A lone phenylalanine stands among the polar, acidic and aliphatic residues of a helical site on our target, a signal transduction histidine kinase dimerisation/phosphoacceptor domain-containing protein from Pilimelia.

Target sequence: MDDEAARELDRLRREIGHTAHELANVLGIVQNYVAFLAEDLPADPDSPARKDLPPLESATERAIALVQQLQHTVAGVP

Starting antibody Fv: VH: QVQLQQPGTDLVKPGASVKLSCKASGYISPYGQIHWVKQRPGQGLEWIGNIFRKNSFTNQNEKFKNKATLTVDKSSSTAYMHLSSLTSEDSAVYYCAIRQRRPKYWGQGTTLTVSS VL: DIVMTQSQKFMSTSVGDRVSVTCKASQNVENALAWYQQKPGQSPKALIYSASNRASGVPDRFTGSGSGTDFTLTISDVQSEDLTEYFCEQQLYLPRTFGGGTKLEIK

Backbone model:
């Protein structure tokens, strides 16, 4: 791999790392407000909104885990 | 109304570890979040991280990633923060707070002194 | 990290006055802004959440306003017990960040 290709790889890695950090932050916002909605919604287990909470929580947790994995990958081992 | 109980003081030696506790009583939301905050004189308040009671999911300030580990024990309604490799920079008051239904309810803080 | 700036570290006031404490965020934080009161030797106490909502048990003389980047805590009819320190916290982005504090002192 020549020097120019190495510099391009480093630039791409930094760009992906920055985007992954921003995505993690956005998903942290989602996570926080999902918790608030869960506290605000009526306790009625049959309400459509309450039934939507578990899949929303699961998807948010999965998304955060994927971003954390991406952050680890792009941090690399020198 | 929720109340958080923290030990008042703890004295430890450099290089050691400590596990700070935060016991919740009163109404505790299943969706509550336990936050930990460090306060040193002249340095203000620093957010360490939080942990969700429902699933133990954590968010941490990168500054504390290798310093602090957050856990909860739902059976005892107690949250813990483990601090490792203690130095004099870790001497501070450490607050826990539970965020539920928007506002935070704060414990009284533990004054940690790291001294040889 | 979002920097929360409380430009005045100290403010002088008198009992019965109206005083405003300001807090500026380095980025738009919507309305995700809390105000805390901290008396010497005590833990912080929540005054305002979501920029303008009073926490339970907080007197009407405490009012929060603003959104985006510029926020204000206004204390009308200042009482002697109000002569203490106030912090803002942004609660939208990770990590959560606090302002440096503003201490109200007797004139």
């Amino acid at each position: 791999m020549d020097d120019e290709a190495a510099r391009e790889l480093d630039r791409l890695r930094r760009e992906i790392g920055h985007t992954a950090h921003e995505l993690a932050n956005v998903l942290g916002i989602v996570q926080n407000y999902v918790a608030f909605l869960a506290e605000d919604l009526p306790a009625d287990p049959d309400s459509p909104a309450r039934k939507d909470l578990p899949p929303l929580e699961s998807a948010t947790e999965r998304a955060i885990a994927l971003v954390q994995q991406l952050q680890h990958t792009v941090a690399g081992v020198p | 109304q929720v109340q958080l109980q923290q030990p008042g003081t703890d004295l430890v030696k450099p290089g050691a570890s400590v596990k700070l506790s935060c016991k919740a009583s009163g109404y505790i939301s299943p969706y509550g979040q336990i936050h930990w905050v460090k306060q040193r004189p002249g340095q203000g308040l620093e957010w360490i991280g939080n942990i969700f009671r429902k699933n133990s999911f954590t968010n941490q300030n990168e500054k504390f990633k290798n310093k602090a580990t957050l856990t909860v024990d739902k059976s005892s309604s107690t949250a813990y923060m483990h601090l490792s490799s203690l130095t004099s920079e870790d001497s501070a008051v450490y607050y826990c707070a539970i965020r539920q239904r928007r506002p935070k309810y704060w414990g009284q803080g533990t004054t940690l002194t790291v001294s040889s | 990290d979002i920097v929360m700036t409380q430009s005045q570290k100290f403010m002088s006031t008198s009992v019965g006055d109206r005083v405003s404490v300001t807090c500026k965020a380095s980025q738009n934080v919507e309305n995700a802004l809390a105000w805390y009161q901290q008396k010497p030797g005590q833990s912080p106490k929540a005054l305002i959440y979501s920029a303008s909502n009073r926490a339970s048990g907080v007197p009407d003389r405490f009012t929060g306003s603003g959104s985006g980047t510029d926020f204000t805590l206004t204390i009308s009819d200042v009482q002697s017990e109000d002569l203490t320190e106030y912090f803002c916290e942004q609660q939208l982005y990770l990590p959560r960040t606090f302002g440096g504090g503003t201490k109200l002192e007797i004139k």

Binder residues carry H: or L: for the heavy or light chain, target residues have no prefix, and numbering is sequential along each chain. All structures and binding changes here are computed, and none has been measured. Each design builds on the best so far, the baseline.

With H:Arg99→Leu, the binder likely ranks below the starting baseline. In CDR-H3, the arginine lies against Phe36, whereas leucine only grazes it and Asn32. Hydrogen bonds from H:Ser29 to Glu39 and from H:Arg101 to the Glu39 backbone also go, so the cost may extend beyond the swap.

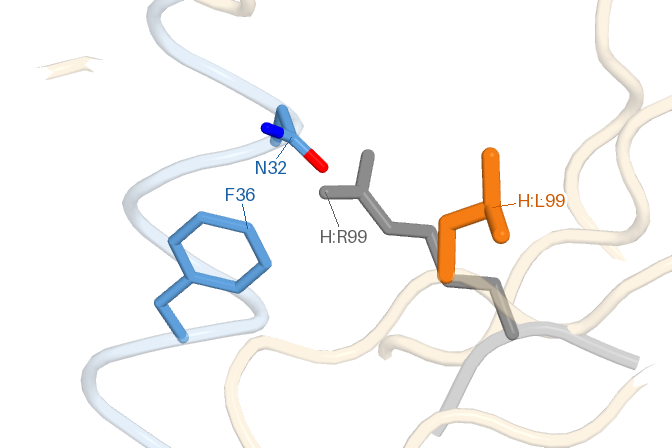
H:Arg99→Leu near Asn32 and Phe36, with the old side chain gray, the new one orange and target residues blue. Only one of the repeated predictions is pictured each time, with dashes for its possible hydrogen bonds; some don't hold up in repeat predictions, and the text doesn't count them.

In silico, the affinity of H:Gln33→Asn/H:Arg99→Leu declines relative to the baseline. The CDR-H1 glutamine hydrogen-bonds to Asn32, and asparagine, one methylene shorter, appears unable to reach. Leucine again makes scant contact with Phe36.

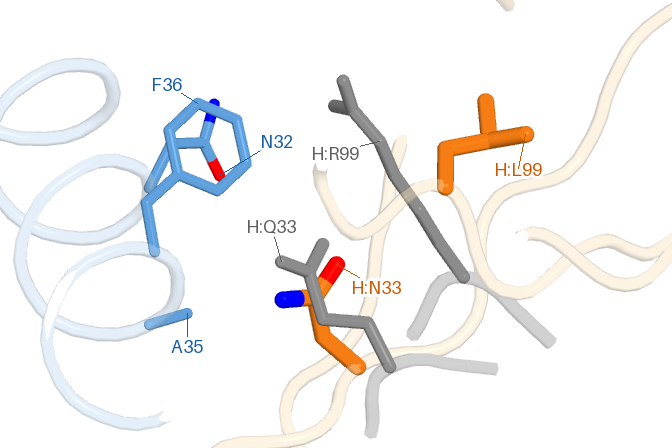
H:Gln33→Asn/H:Arg99→Leu with Asn32, Ala35 and Phe36.

Taken alone, H:Arg99→Phe may well bind less tightly than the baseline in the model. The ring does meet Phe36, but H:Arg101 trades its backbone-mediated hydrogen bonds with Glu39 for a salt bridge, and L:Leu92 leaves Ile29. Accommodating the ring may disturb its neighbours.

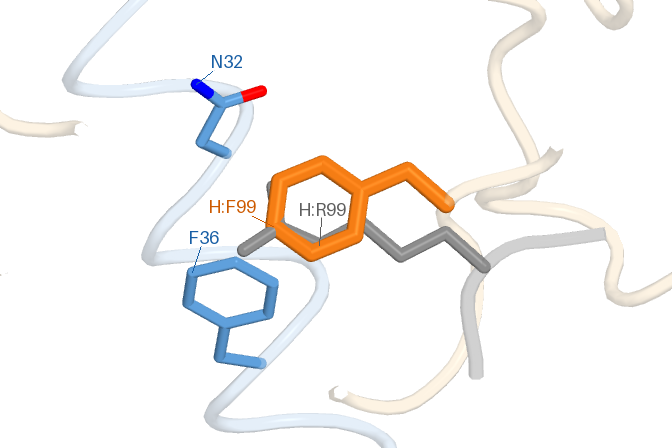
H:Arg99→Phe beside Asn32 and Phe36.

If H:Arg101→Lys/L:Leu92→Ala is introduced, the predicted verdict is improvement, and this becomes the baseline. Lysine stays against Glu39 and keeps its own backbone hydrogen bond, losing the one to the target's backbone. In CDR-L3, alanine largely releases Ile29, which L:Leu94 takes up, while H:Phe52 gains Asn32 and H:Asn55 bonds to Gln31. The interface seems to resettle, though neither swap can be credited separately.

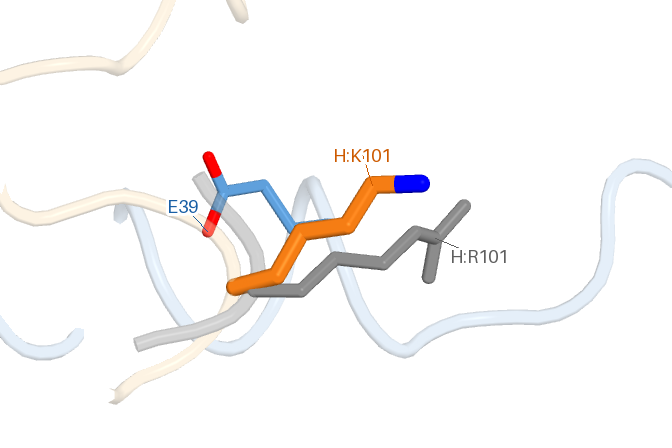
H:Arg101→Lys beside Glu39.

The L:Ala92→Tyr design is one to drop, as it is predicted to bind worse. Tyrosine covers Ile29 and Tyr33, but the contacts just gained by H:Phe52, H:Asn55 and L:Leu94 disappear. A bulky residue here may hold the Fv in its earlier arrangement.

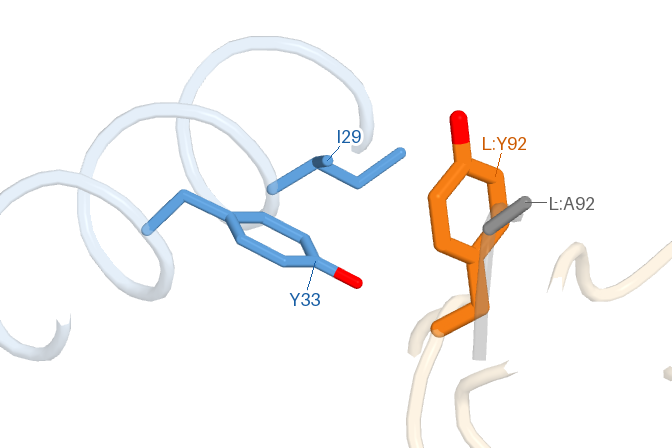
L:Ala92→Tyr with Ile29 and Tyr33.

With H:Arg102→Tyr, the binder likely ranks far below the baseline. This CDR-H3 arginine rests on Phe36 and forms a salt bridge with Asp40. The variant cannot be placed reliably on the target, plausibly because a neutral ring cannot replace that charge pair.

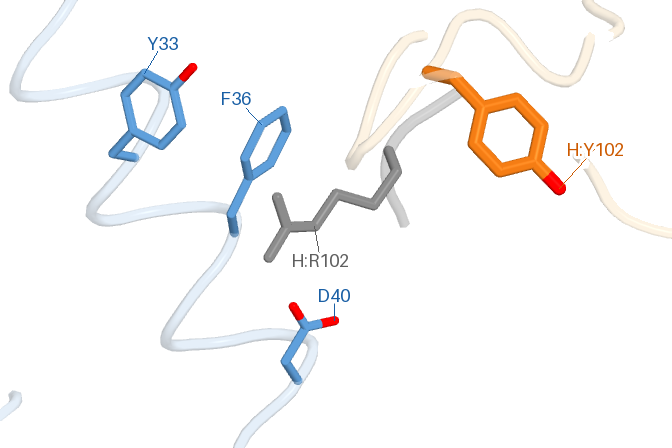
H:Arg102→Tyr laid onto the earlier design's pose, with Tyr33, Phe36 and Asp40.

The computed affinity of H:Arg99→Leu/L:Ala92→Asn falls sharply. In this baseline H:Arg99 both touches Phe36 and bonds to Asn32, while leucine holds neither. The new asparagine bonds to Tyr33, but H:Ser29 and H:Tyr31 lose Glu39, as in the other designs with this leucine.

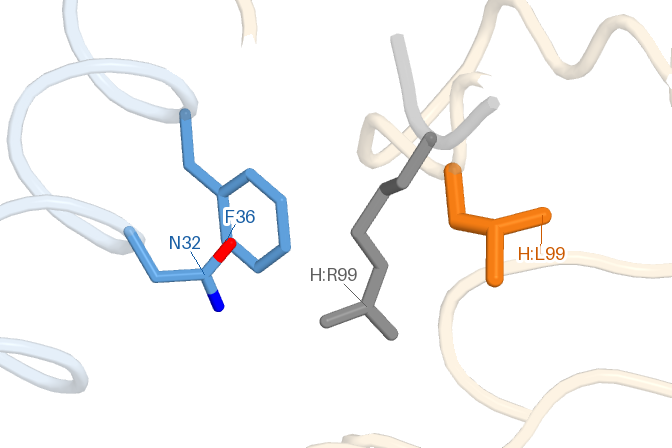
H:Arg99→Leu with Asn32 and Phe36.

On its own, H:Phe52→Tyr is expected to bind far less tightly than the baseline. The CDR-H2 phenylalanine lies over Gly28, Gln31 and Asn32, where glycine lets a ring come close to the helix. The added hydroxyl may find no room or partner, though the variant gives no dependable structure to check.

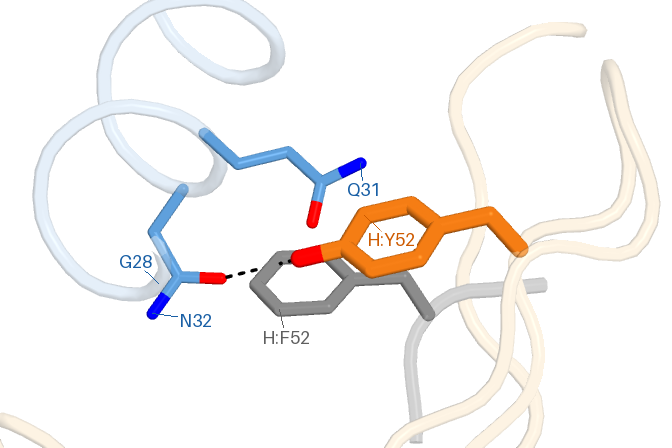
H:Phe52→Tyr with Gly28, Gln31 and Asn32.

If H:Ser29→Asn/H:Asn59→Ile is introduced, the predicted verdict is severe impairment. The serine hydrogen-bonds to Glu39 and the original asparagine to the backbone of Ala24, something an isoleucine side chain cannot do. The variant's placement is uncertain, and either swap could be responsible.

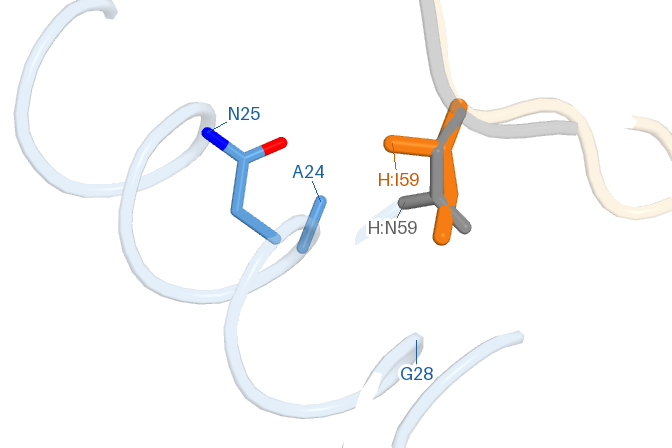
H:Asn59→Ile near Ala24, Asn25 and Gly28.

The H:Tyr31→Arg/H:Lys54→Tyr design is dropped, with much worse modelled binding. H:Tyr31 spans Ala35, Ala38 and Glu39 and bonds to Glu57, which also pairs with H:Lys54. No trustworthy complex emerges. Removing a lysine beside the acidic residues may be costly, but this pair alone cannot show that.

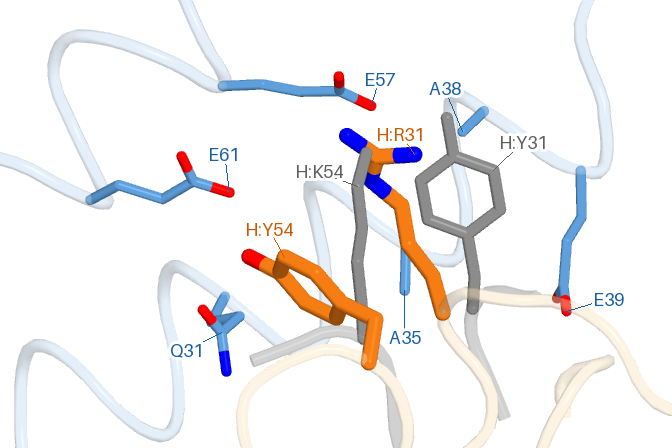
H:Tyr31→Arg/H:Lys54→Tyr laid onto the earlier design's pose, near Ala35, Ala38, Glu39, Glu57 and Glu61.

With H:Asn55→Asp/L:Leu94→Ile, the binder likely ranks far beneath the baseline. Aspartate keeps the bond to Gln31, and isoleucine still meets Asn25 and Ile29, so the contacts do not explain the loss. A negative charge near Glu57 and Glu61 is one possible cause.

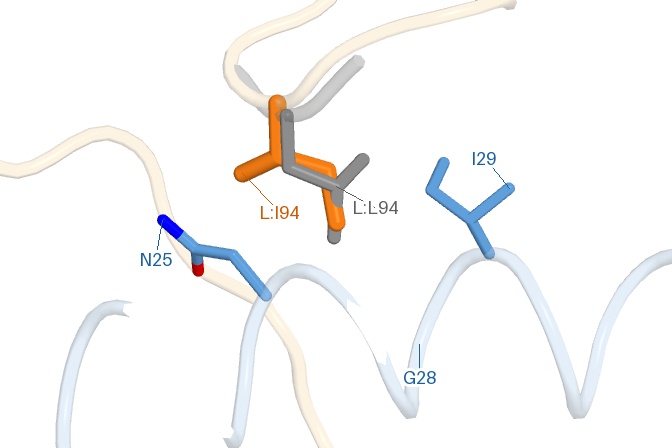
L:Leu94→Ile with Asn25, Gly28 and Ile29.

In silico, the affinity of H:Ile28→Val/H:Arg99→Val improves, and both swaps join the baseline. Neither residue at heavy position 28 makes lasting contact with the target. H:Val99 keeps Phe36 and gives up the bond to Asn32, which L:Arg96 now supplies, while L:Leu94 gains Gly28. Compact valine may fit where leucine and phenylalanine did not, although its effect is not isolated.

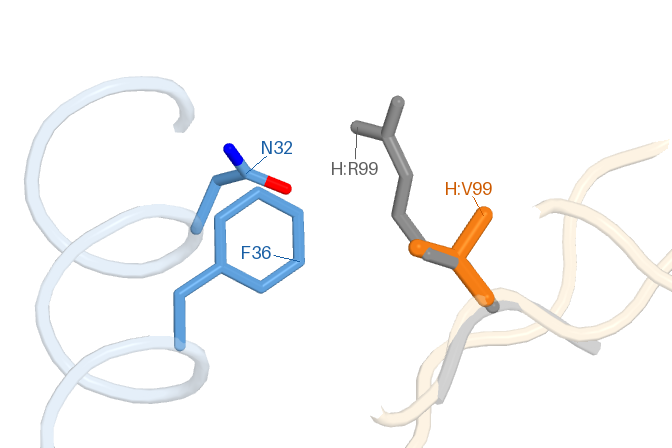
H:Arg99→Val beside Asn32 and Phe36.

Taken alone, H:Tyr31→Arg is predicted to bind more tightly, and it is carried forward. Arginine still lies along Ala35 and Ala38 but now makes a salt bridge to Glu57, taking over from H:Lys54, which pairs with Glu61. A positive partner for each glutamate probably helps. The earlier failure with this swap therefore points toward H:Lys54→Tyr, though the baseline has also changed.

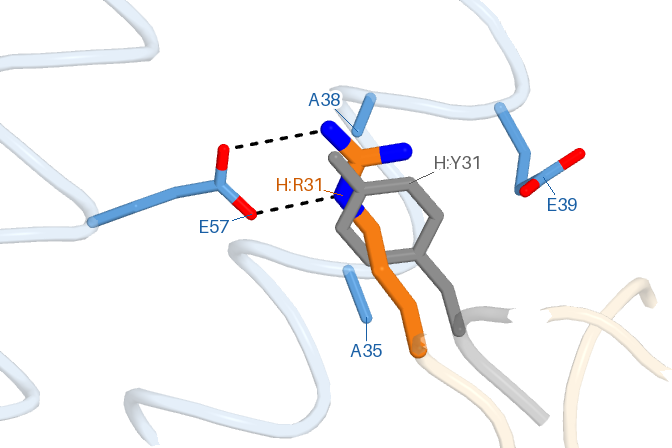
H:Tyr31→Arg with Ala35, Ala38, Glu39 and Glu57.

If H:Thr58→Ile is introduced, the computed verdict is essentially no change, and the baseline stays. Neither side chain engages the target, and the lost contact between H:Phe57 and Gly28 has no evident cost.

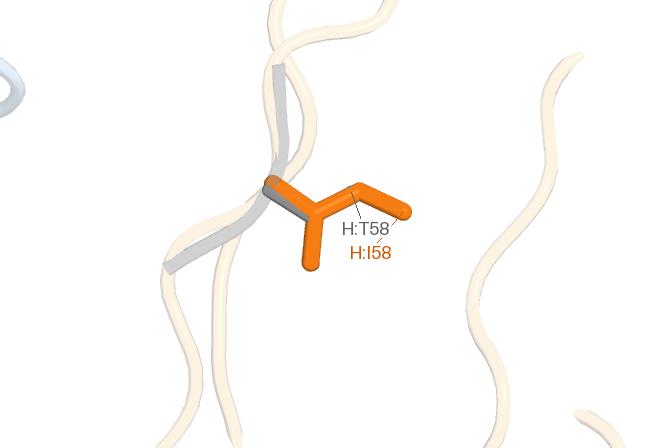
H:Thr58→Ile, with no target residue close enough to draw.

The H:Asn55→Tyr design is discarded, being predicted to bind far worse. Asparagine now only brushes Gln31, Glu61 and Ile64, whereas tyrosine presses against Gln31, Glu57 and Glu61 and bonds to Glu57. However, H:Lys54 loses its Glu61 salt bridge, H:Phe52 loses Gly28 and H:Phe57 loses Ala24. The ring seems to gain its contacts by displacing more useful ones.

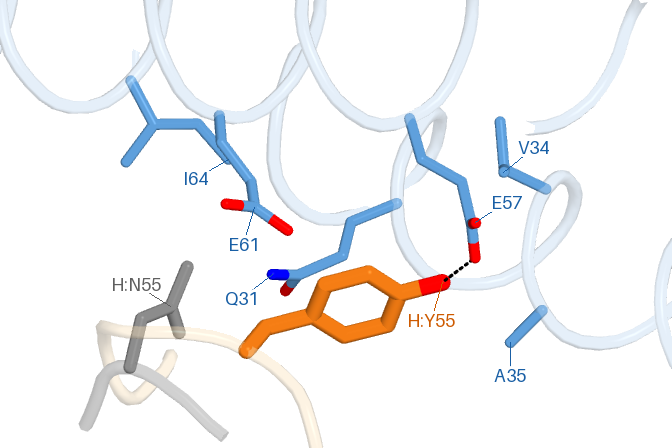
H:Asn55→Tyr near Gln31, Glu57, Glu61 and Ile64.

With H:Phe57→Ile, the binder likely ranks below the baseline. Phenylalanine reaches across Ala24, Leu27, Gly28 and Ile64, while isoleucine meets Gln31 and Ile64, and H:Asn59 loses its bond to the Ala24 backbone. This patch appears to suit a broad, flat ring.

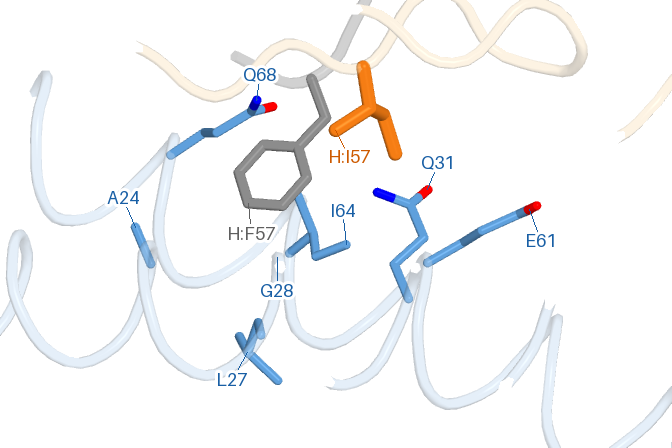
H:Phe57→Ile near Ala24, Leu27, Gly28, Gln31 and Ile64.

The best design overall carries H:Ile28→Val/H:Tyr31→Arg/H:Arg99→Val/H:Arg101→Lys/L:Leu92→Ala. It is predicted to bind far better than the start, with a confidently modelled interface.

Final sequence: VH: QVQLQQPGTDLVKPGASVKLSCKASGYVSPRGQIHWVKQRPGQGLEWIGNIFRKNSFTNQNEKFKNKATLTVDKSSSTAYMHLSSLTSEDSAVYYCAIVQKRPKYWGQGTTLTVSS VL: DIVMTQSQKFMSTSVGDRVSVTCKASQNVENALAWYQQKPGQSPKALIYSASNRASGVPDRFTGSGSGTDFTLTISDVQSEDLTEYFCEQQAYLPRTFGGGTKLEIK

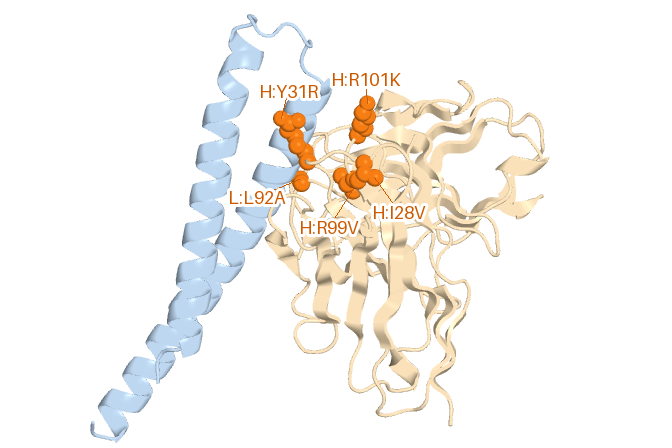
The whole final complex, with the target pale blue, the binder pale orange and side chains that differ from the start as orange spheres.

For this target, the predictions favor positive side chains facing the acidic residues: H:Arg31 at Glu57, H:Lys54 at Glu61 and H:Arg102 at Asp40. They favor plain phenyl rings at H:Phe52 and H:Phe57 around Gly28, with compact H:Val99 joining H:Arg102 on Phe36 and L:Leu94 covering Ile29. Polar groups complete the fit, with H:Ser29 bonding to Glu39, H:Gln33 and L:Arg96 to Asn32, and H:Asn59 to the Ala24 backbone.

On the heavy chain, they argue against tyrosine at 52, 55 or 102, leucine or phenylalanine at 99, isoleucine at 57 and, less certainly, an acid at 55. Light position 92 seems best kept small. Above all, they disfavor bulk that gains local contacts at the expense of neighbouring ones.